Q: The target is a bacterial glyoxalase: MNSKVRPNLINLINSNTSDIERFQNEVLRPIIKMQNNLLVAFFKNYIKNNKIKFNTLKAEVQENKINTILTKDINFKNILIGSIIGHLEENEIEIYFKYKTEINKRIIQIIKQRLHDNFIIHDEAS

The starting nanobody, numbered sequentially along its chain: QVQLVETGGGLVQAGGSLRLSCVASGGVDSIFNMGWFRQAPGKERDFVAGIILMLPGTYYQDSVKGRFTISRDNAKNTVYLQMNSLKPEDTAVYYCKAIVDGRNDQQDSESVWGRGTLVTVSS

Backbone model:
């Protein structure tokens, strides 16, 4: 036998919410964390180029602005997704192709929270 | 792990000034933003002022605008709160807070709080 078998790929092929959640937590979250400074740099450049006075906004408006940008600006959203999926390994990219729509949604959800945590200081959490 | 230590609290007469310091130590490169909160006796903890480390900007509760100034010294990993024109209603325990990157690959972020420093403003 001339090659390794990758049994994790078989488990992820069986479409299952638990399997996609496992991929999110074991693959996507580590990559997104690794890319933190790049994601921050992309967002800083975006708000500068679009003349958004982000730091003058209340925290709730800042959160809505992040959400709107990542929902409405398809080109920017795809740049951010590309910066994450470019770090997938071959067996992981096959899973991405199979579940692309759901994985892209989860990537954007995680990036939104990470940008929020980097750029927004909340009033008291109760 | 990030740790925060506040100093500079004390007793001051109304109209006076104090400067609070919050020194961050540990994995300080993981800090996203820092701020000051306060808790008066019998009240909930309230936001006072914040500073975003990745994007220039400061934020203030309306009641302290023009009287309080938040600033940072990156070389000392320290955030300051300059409190001028103090009023009895500013009496509270003041807490430093930081939002930091999560300690493992499955956490997005976590909050770190200091122990607090008491500020008492007498009339």

A: Every structure and binding outcome here comes from prediction, not measurement.

Q: How does binding shift, if at all, with N33R/I52G?

A: It shifts sharply upward in the prediction, making this the incumbent. In CDR1, Asn33 hydrogen-bonds to the backbone of target Asp117. The longer Arg33 also reaches the backbones of His116 and Ile120 and forms a salt bridge with Asp123. In CDR2, Gly52 gives up isoleucine's packing on target Phe119, and the binder repositions. Neither change can be credited alone.

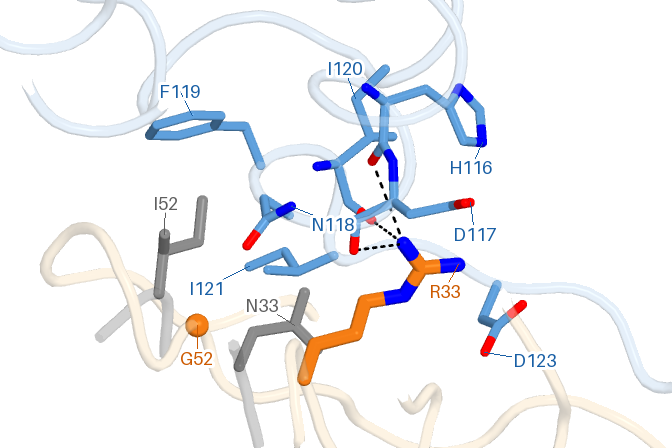
N33R/I52G near target Asp117, Phe119 and Asp123, with old side chains gray, new ones orange and target residues blue. Dashes in these pictures mark polar contacts in a single prediction; some don't hold up in repeat predictions, and the text doesn't count them.

Q: After D105P/Q106S, how well does it bind?

A: Probably less well, so the incumbent stays. In CDR3, Asp105 lies against target Leu9, Asn11 and Asn25 and pairs backbones with Ile10, while Gln106 holds Leu12. Pro105 keeps only a backbone hydrogen bond to Arg29, and Ser106 makes little contact.

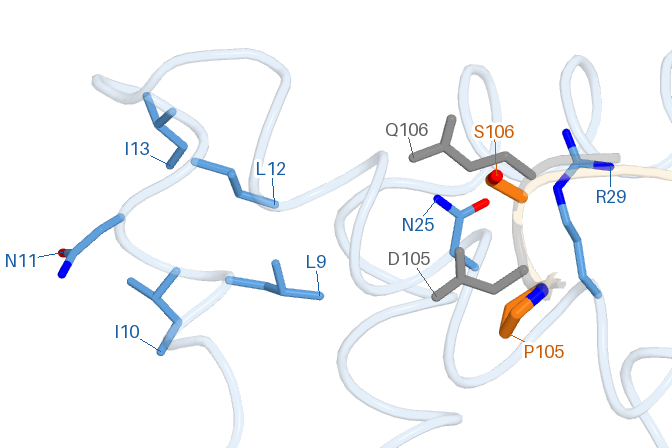
D105P/Q106S near target Ile10, Leu12 and Arg29.

Q: Should I prioritize L55V/G57I, in CDR2?

A: No, predicted binding falls steeply. Leu55 rests against target Lys44, Ile47, Phe54 and Phe119, of which Val55 keeps only Phe119. Ile57 adds packing on target Asn55 and Ile121, but binder Met54 loses several contacts. This round cannot separate the two changes.

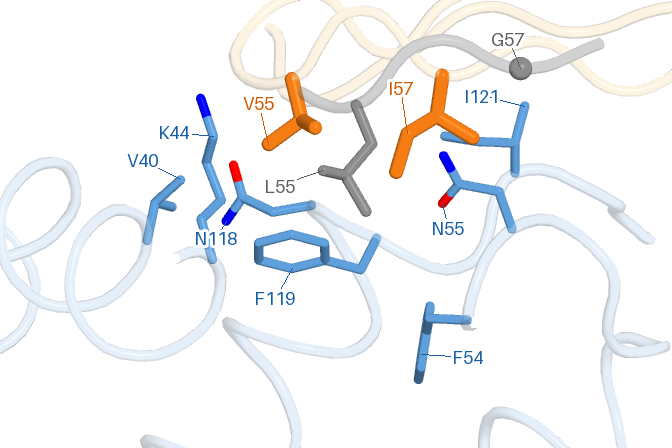
L55V/G57I near target Lys44, Phe119 and Ile121.

Q: Rate D105P alone as positive, negative or null for affinity.

A: Negative, the prediction says. Pro105 merely grazes target Arg29, Pro30 and Lys33, and binder Arg103 and Asn104 let go of Ile10. Proline lacks an amide hydrogen and restricts the backbone, which plausibly disrupts the pairing between these loops.

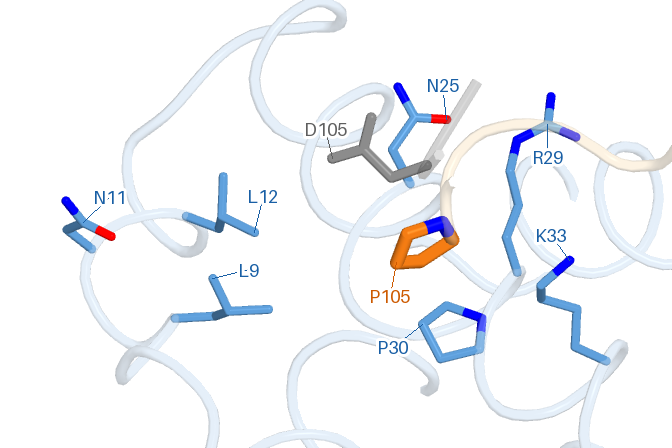
D105P near target Asn11, Arg29 and Lys33.

Q: How does binding shift with F32T/G50Y?

A: Far downward in the prediction, with no reliable binding mode. Phe32 in CDR1 normally covers target Asn36, Asp117 and Asn118, while Gly50 in CDR2 sits near Ile121. Losing the first ring or crowding in the second could be responsible.

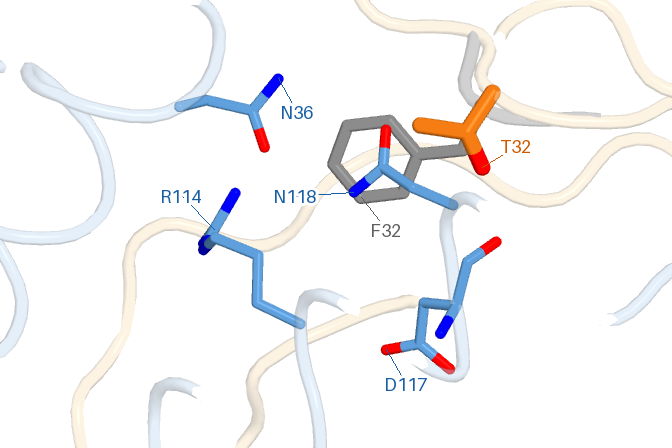
F32T overlaid on the incumbent's pose, near target Asn36, Asp117 and Asn118.

Q: After P56H/S109Y, how well does it bind?

A: Probably far less well, and the complex cannot be placed with confidence. The backbone of Pro56 in CDR2 normally hydrogen-bonds to target Asn55, and Ser109 in CDR3 bonds to Asp117. Tyrosine may be too large for that spot, though histidine could equally be at fault.

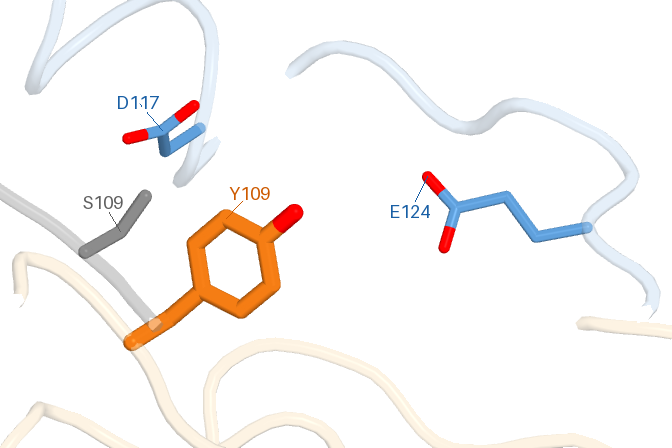
S109Y near target Asp117 and Glu124.

Q: Should I prioritize K97F/D105N, in CDR3?

A: There is no particular reason to: predicted binding is about unchanged, and the incumbent stays. Phe97 loses lysine's salt bridge with target Asp123 and hydrogen bond to Glu124. Asn105 preserves the Ile10 pairing and adds a hydrogen bond to Asn11. Either both changes matter little or they offset each other.

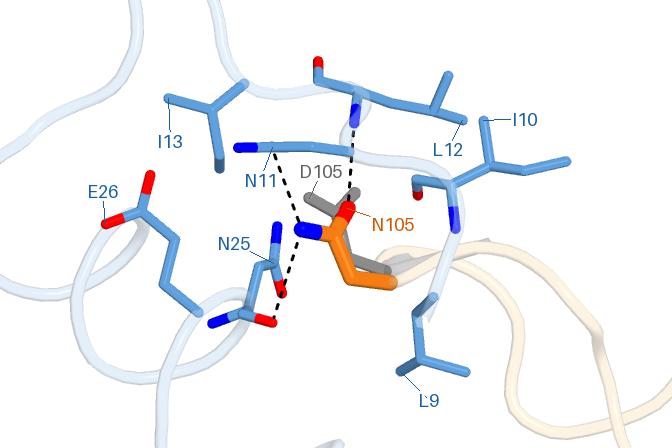
D105N near target Ile10, Asn11 and Leu12.

Q: How would you rate N104D/Q106S for affinity?

A: Strongly negative, by prediction. Asn104 packs against target Ile10 and Leu12, whereas Asp104 finds no lasting partner, and Ser106 also releases Leu12. A charge may sit poorly beside these hydrophobic residues, but its effect is not isolated.

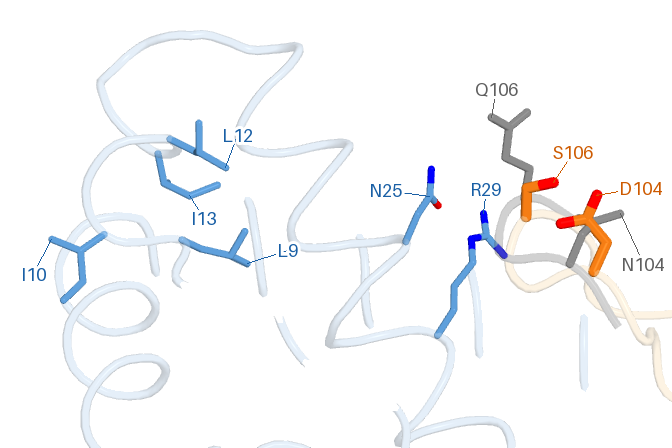
N104D/Q106S near target Ile10 and Leu12.

Q: Does binding shift with L55V alone?

A: It is predicted to rise, and this becomes the incumbent. Val55 keeps target Lys44 and Phe119, trading Ile47 and Phe54 for Asn118. Binder Asp101 gains packing on Lys33 while Met54 loses contacts, so the reason for the gain is unclear. The result does implicate G57I in the earlier drop, at least alongside valine.

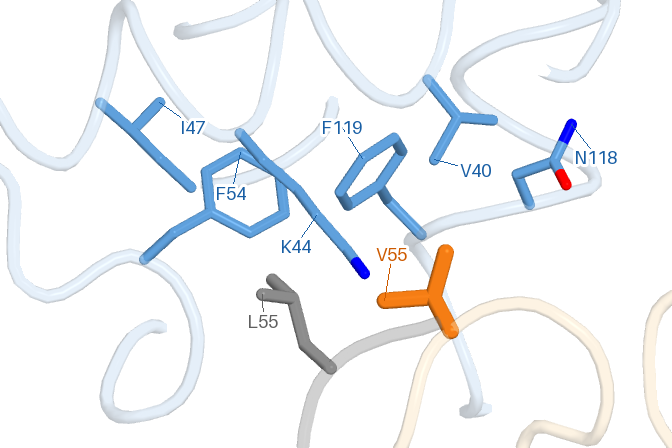
L55V near target Lys44, Asn118 and Phe119.

Q: After G52Y, how well does it bind?

A: Probably much less well, with no trustworthy placement on the target. Gly52 only brushes target Ile121, and the space there may be too tight for a ring.

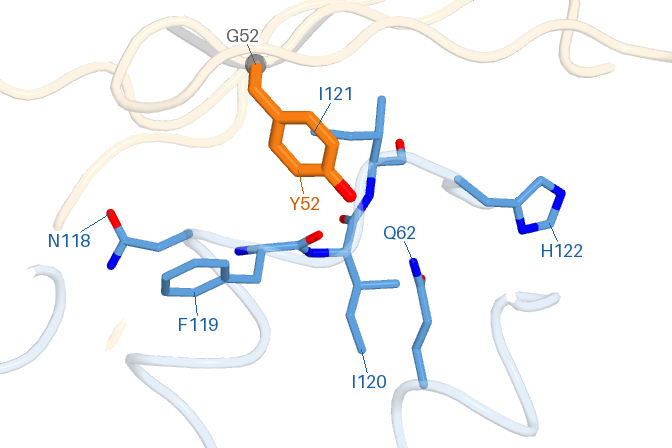
G52Y overlaid on the incumbent's pose, near target Phe119 and Ile121.

Q: Should I prioritize G102E, in CDR3?

A: No, predicted binding falls. Glu102 retains glycine's backbone hydrogen bond to target Lys33 but forms no salt bridge with it. Binder residues 103 to 105 lose contacts with Ile10, suggesting that glutamate unsettles the loop.

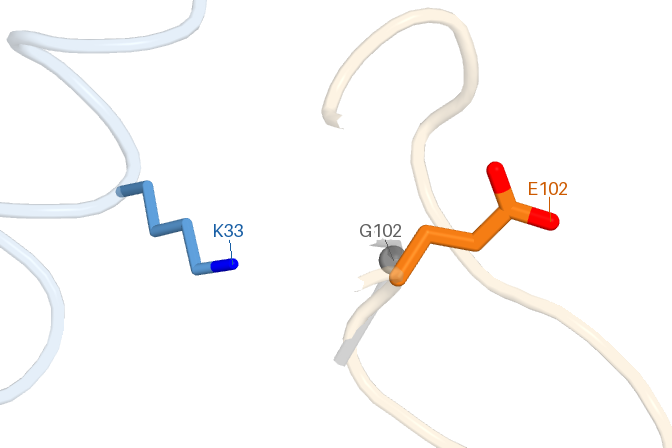
G102E beside target Lys33.

Q: Is R33V/I51P positive, negative or null?

A: Very negative, as modelled. Val33 still touches target Ile121 but cannot make arginine's backbone hydrogen bonds or its salt bridges with Asp117 and Asp123. In CDR2, Pro51 meets target Asn55 where isoleucine only skims Ile121, and the binder moves. Losing the arginine network is a plausible cause, though proline may also distort the strand.

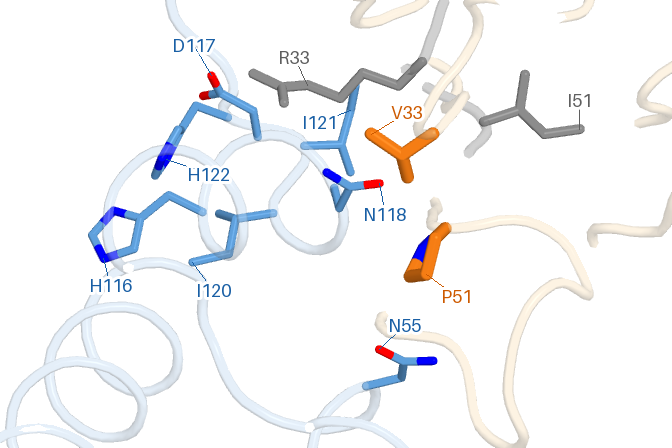
R33V/I51P near target Asn55, Asp117 and Ile121.

Q: Which way does binding shift with D108G?

A: Downward, in the prediction. Asp108 in CDR3 forms a salt bridge with target Arg29 and rests on Gln113, and glycine loses both. Binder Arg103 and Asn104 also release Ile10, so the bridge may help position the whole loop.

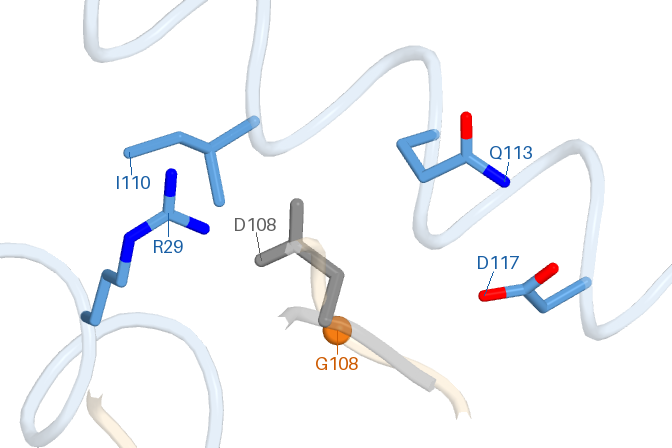
D108G near target Arg29 and Gln113.

Q: After G52V, how well does it bind?

A: Probably far less well, again without a dependable pose. Even valine seems too large where glycine approaches target Ile121. Isoleucine fits here in the starting design, so the restriction likely belongs to the arrangement adopted with N33R/I52G.

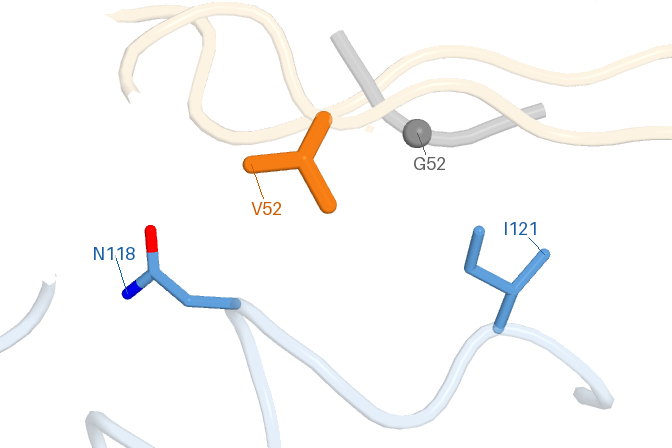
G52V near target Asn118 and Ile121.

Q: Should I prioritize G102S/Q106S?

A: Yes, predicted binding rises, giving a new incumbent. Ser102 keeps the backbone hydrogen bond to target Lys33, while Ser106 gives up Leu12. Elsewhere, binder Val55 gains packing on target Val40, and framework Asp62 forms a salt bridge with target Lys58, although binder Lys65 brings a like charge nearby. Q106S also appears in two losing pairs, but neither serine is tried alone, so the credit stays unassigned.

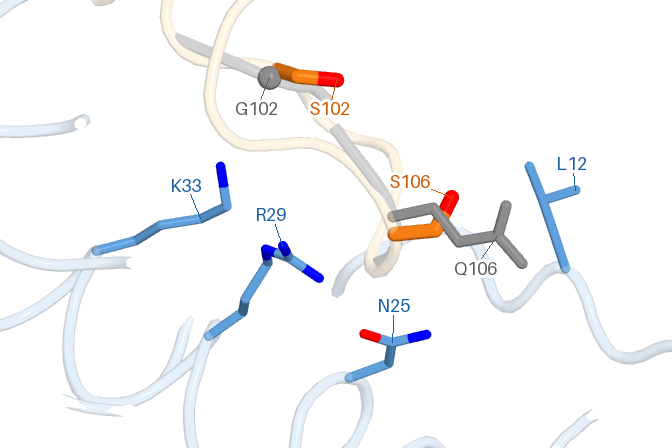
G102S/Q106S near target Leu12, Arg29 and Lys33.

Q: Which design is best overall?

A: The one carrying N33R/I52G/L55V/G102S/Q106S, predicted to bind far better than the start through a confidently modelled interface: QVQLVETGGGLVQAGGSLRLSCVASGGVDSIFRMGWFRQAPGKERDFVAGIGLMVPGTYYQDSVKGRFTISRDNAKNTVYLQMNSLKPEDTAVYYCKAIVDSRNDSQDSESVWGRGTLVTVSS

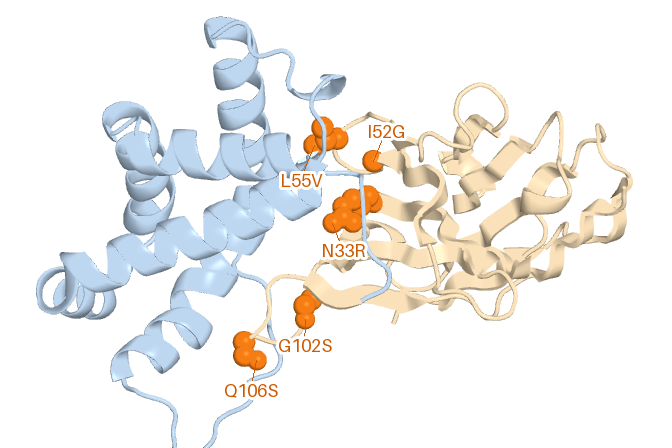
The final complex, with the target pale blue, the binder pale orange and side chains that differ from the start as orange spheres.

Q: What does this target want from a binder?

A: The predictions favor a grip on the target's stretch from Asp117 to Ala125. Binder Arg33 supplies a long, positive side chain for its backbone and Asp123, best paired with glycine at 52. Aromatic Phe32, Phe37 and Phe47 lie along that stretch, Ser109 bonds to Asp117, and a compact hydrophobic Val55 meets Val40 and Phe119.

They also favor an acidic CDR3 facing the target's basic helices, with binder Asp101 against Lys33 and Arg114, and Asp108 against Arg29. Binder residues 103 to 105 should stay on the target loop around Ile10, helped by a small residue at 102 and aspartate or possibly asparagine at 105.

They disfavor added bulk at binder position 52 and probably 57, glutamate at 102, proline at 105 and glycine at 108. Valine at 33, threonine at 32, proline at 51, histidine at 56, aspartate at 104 and tyrosine at 50 or 109 are suspect too, but only on the evidence of paired changes.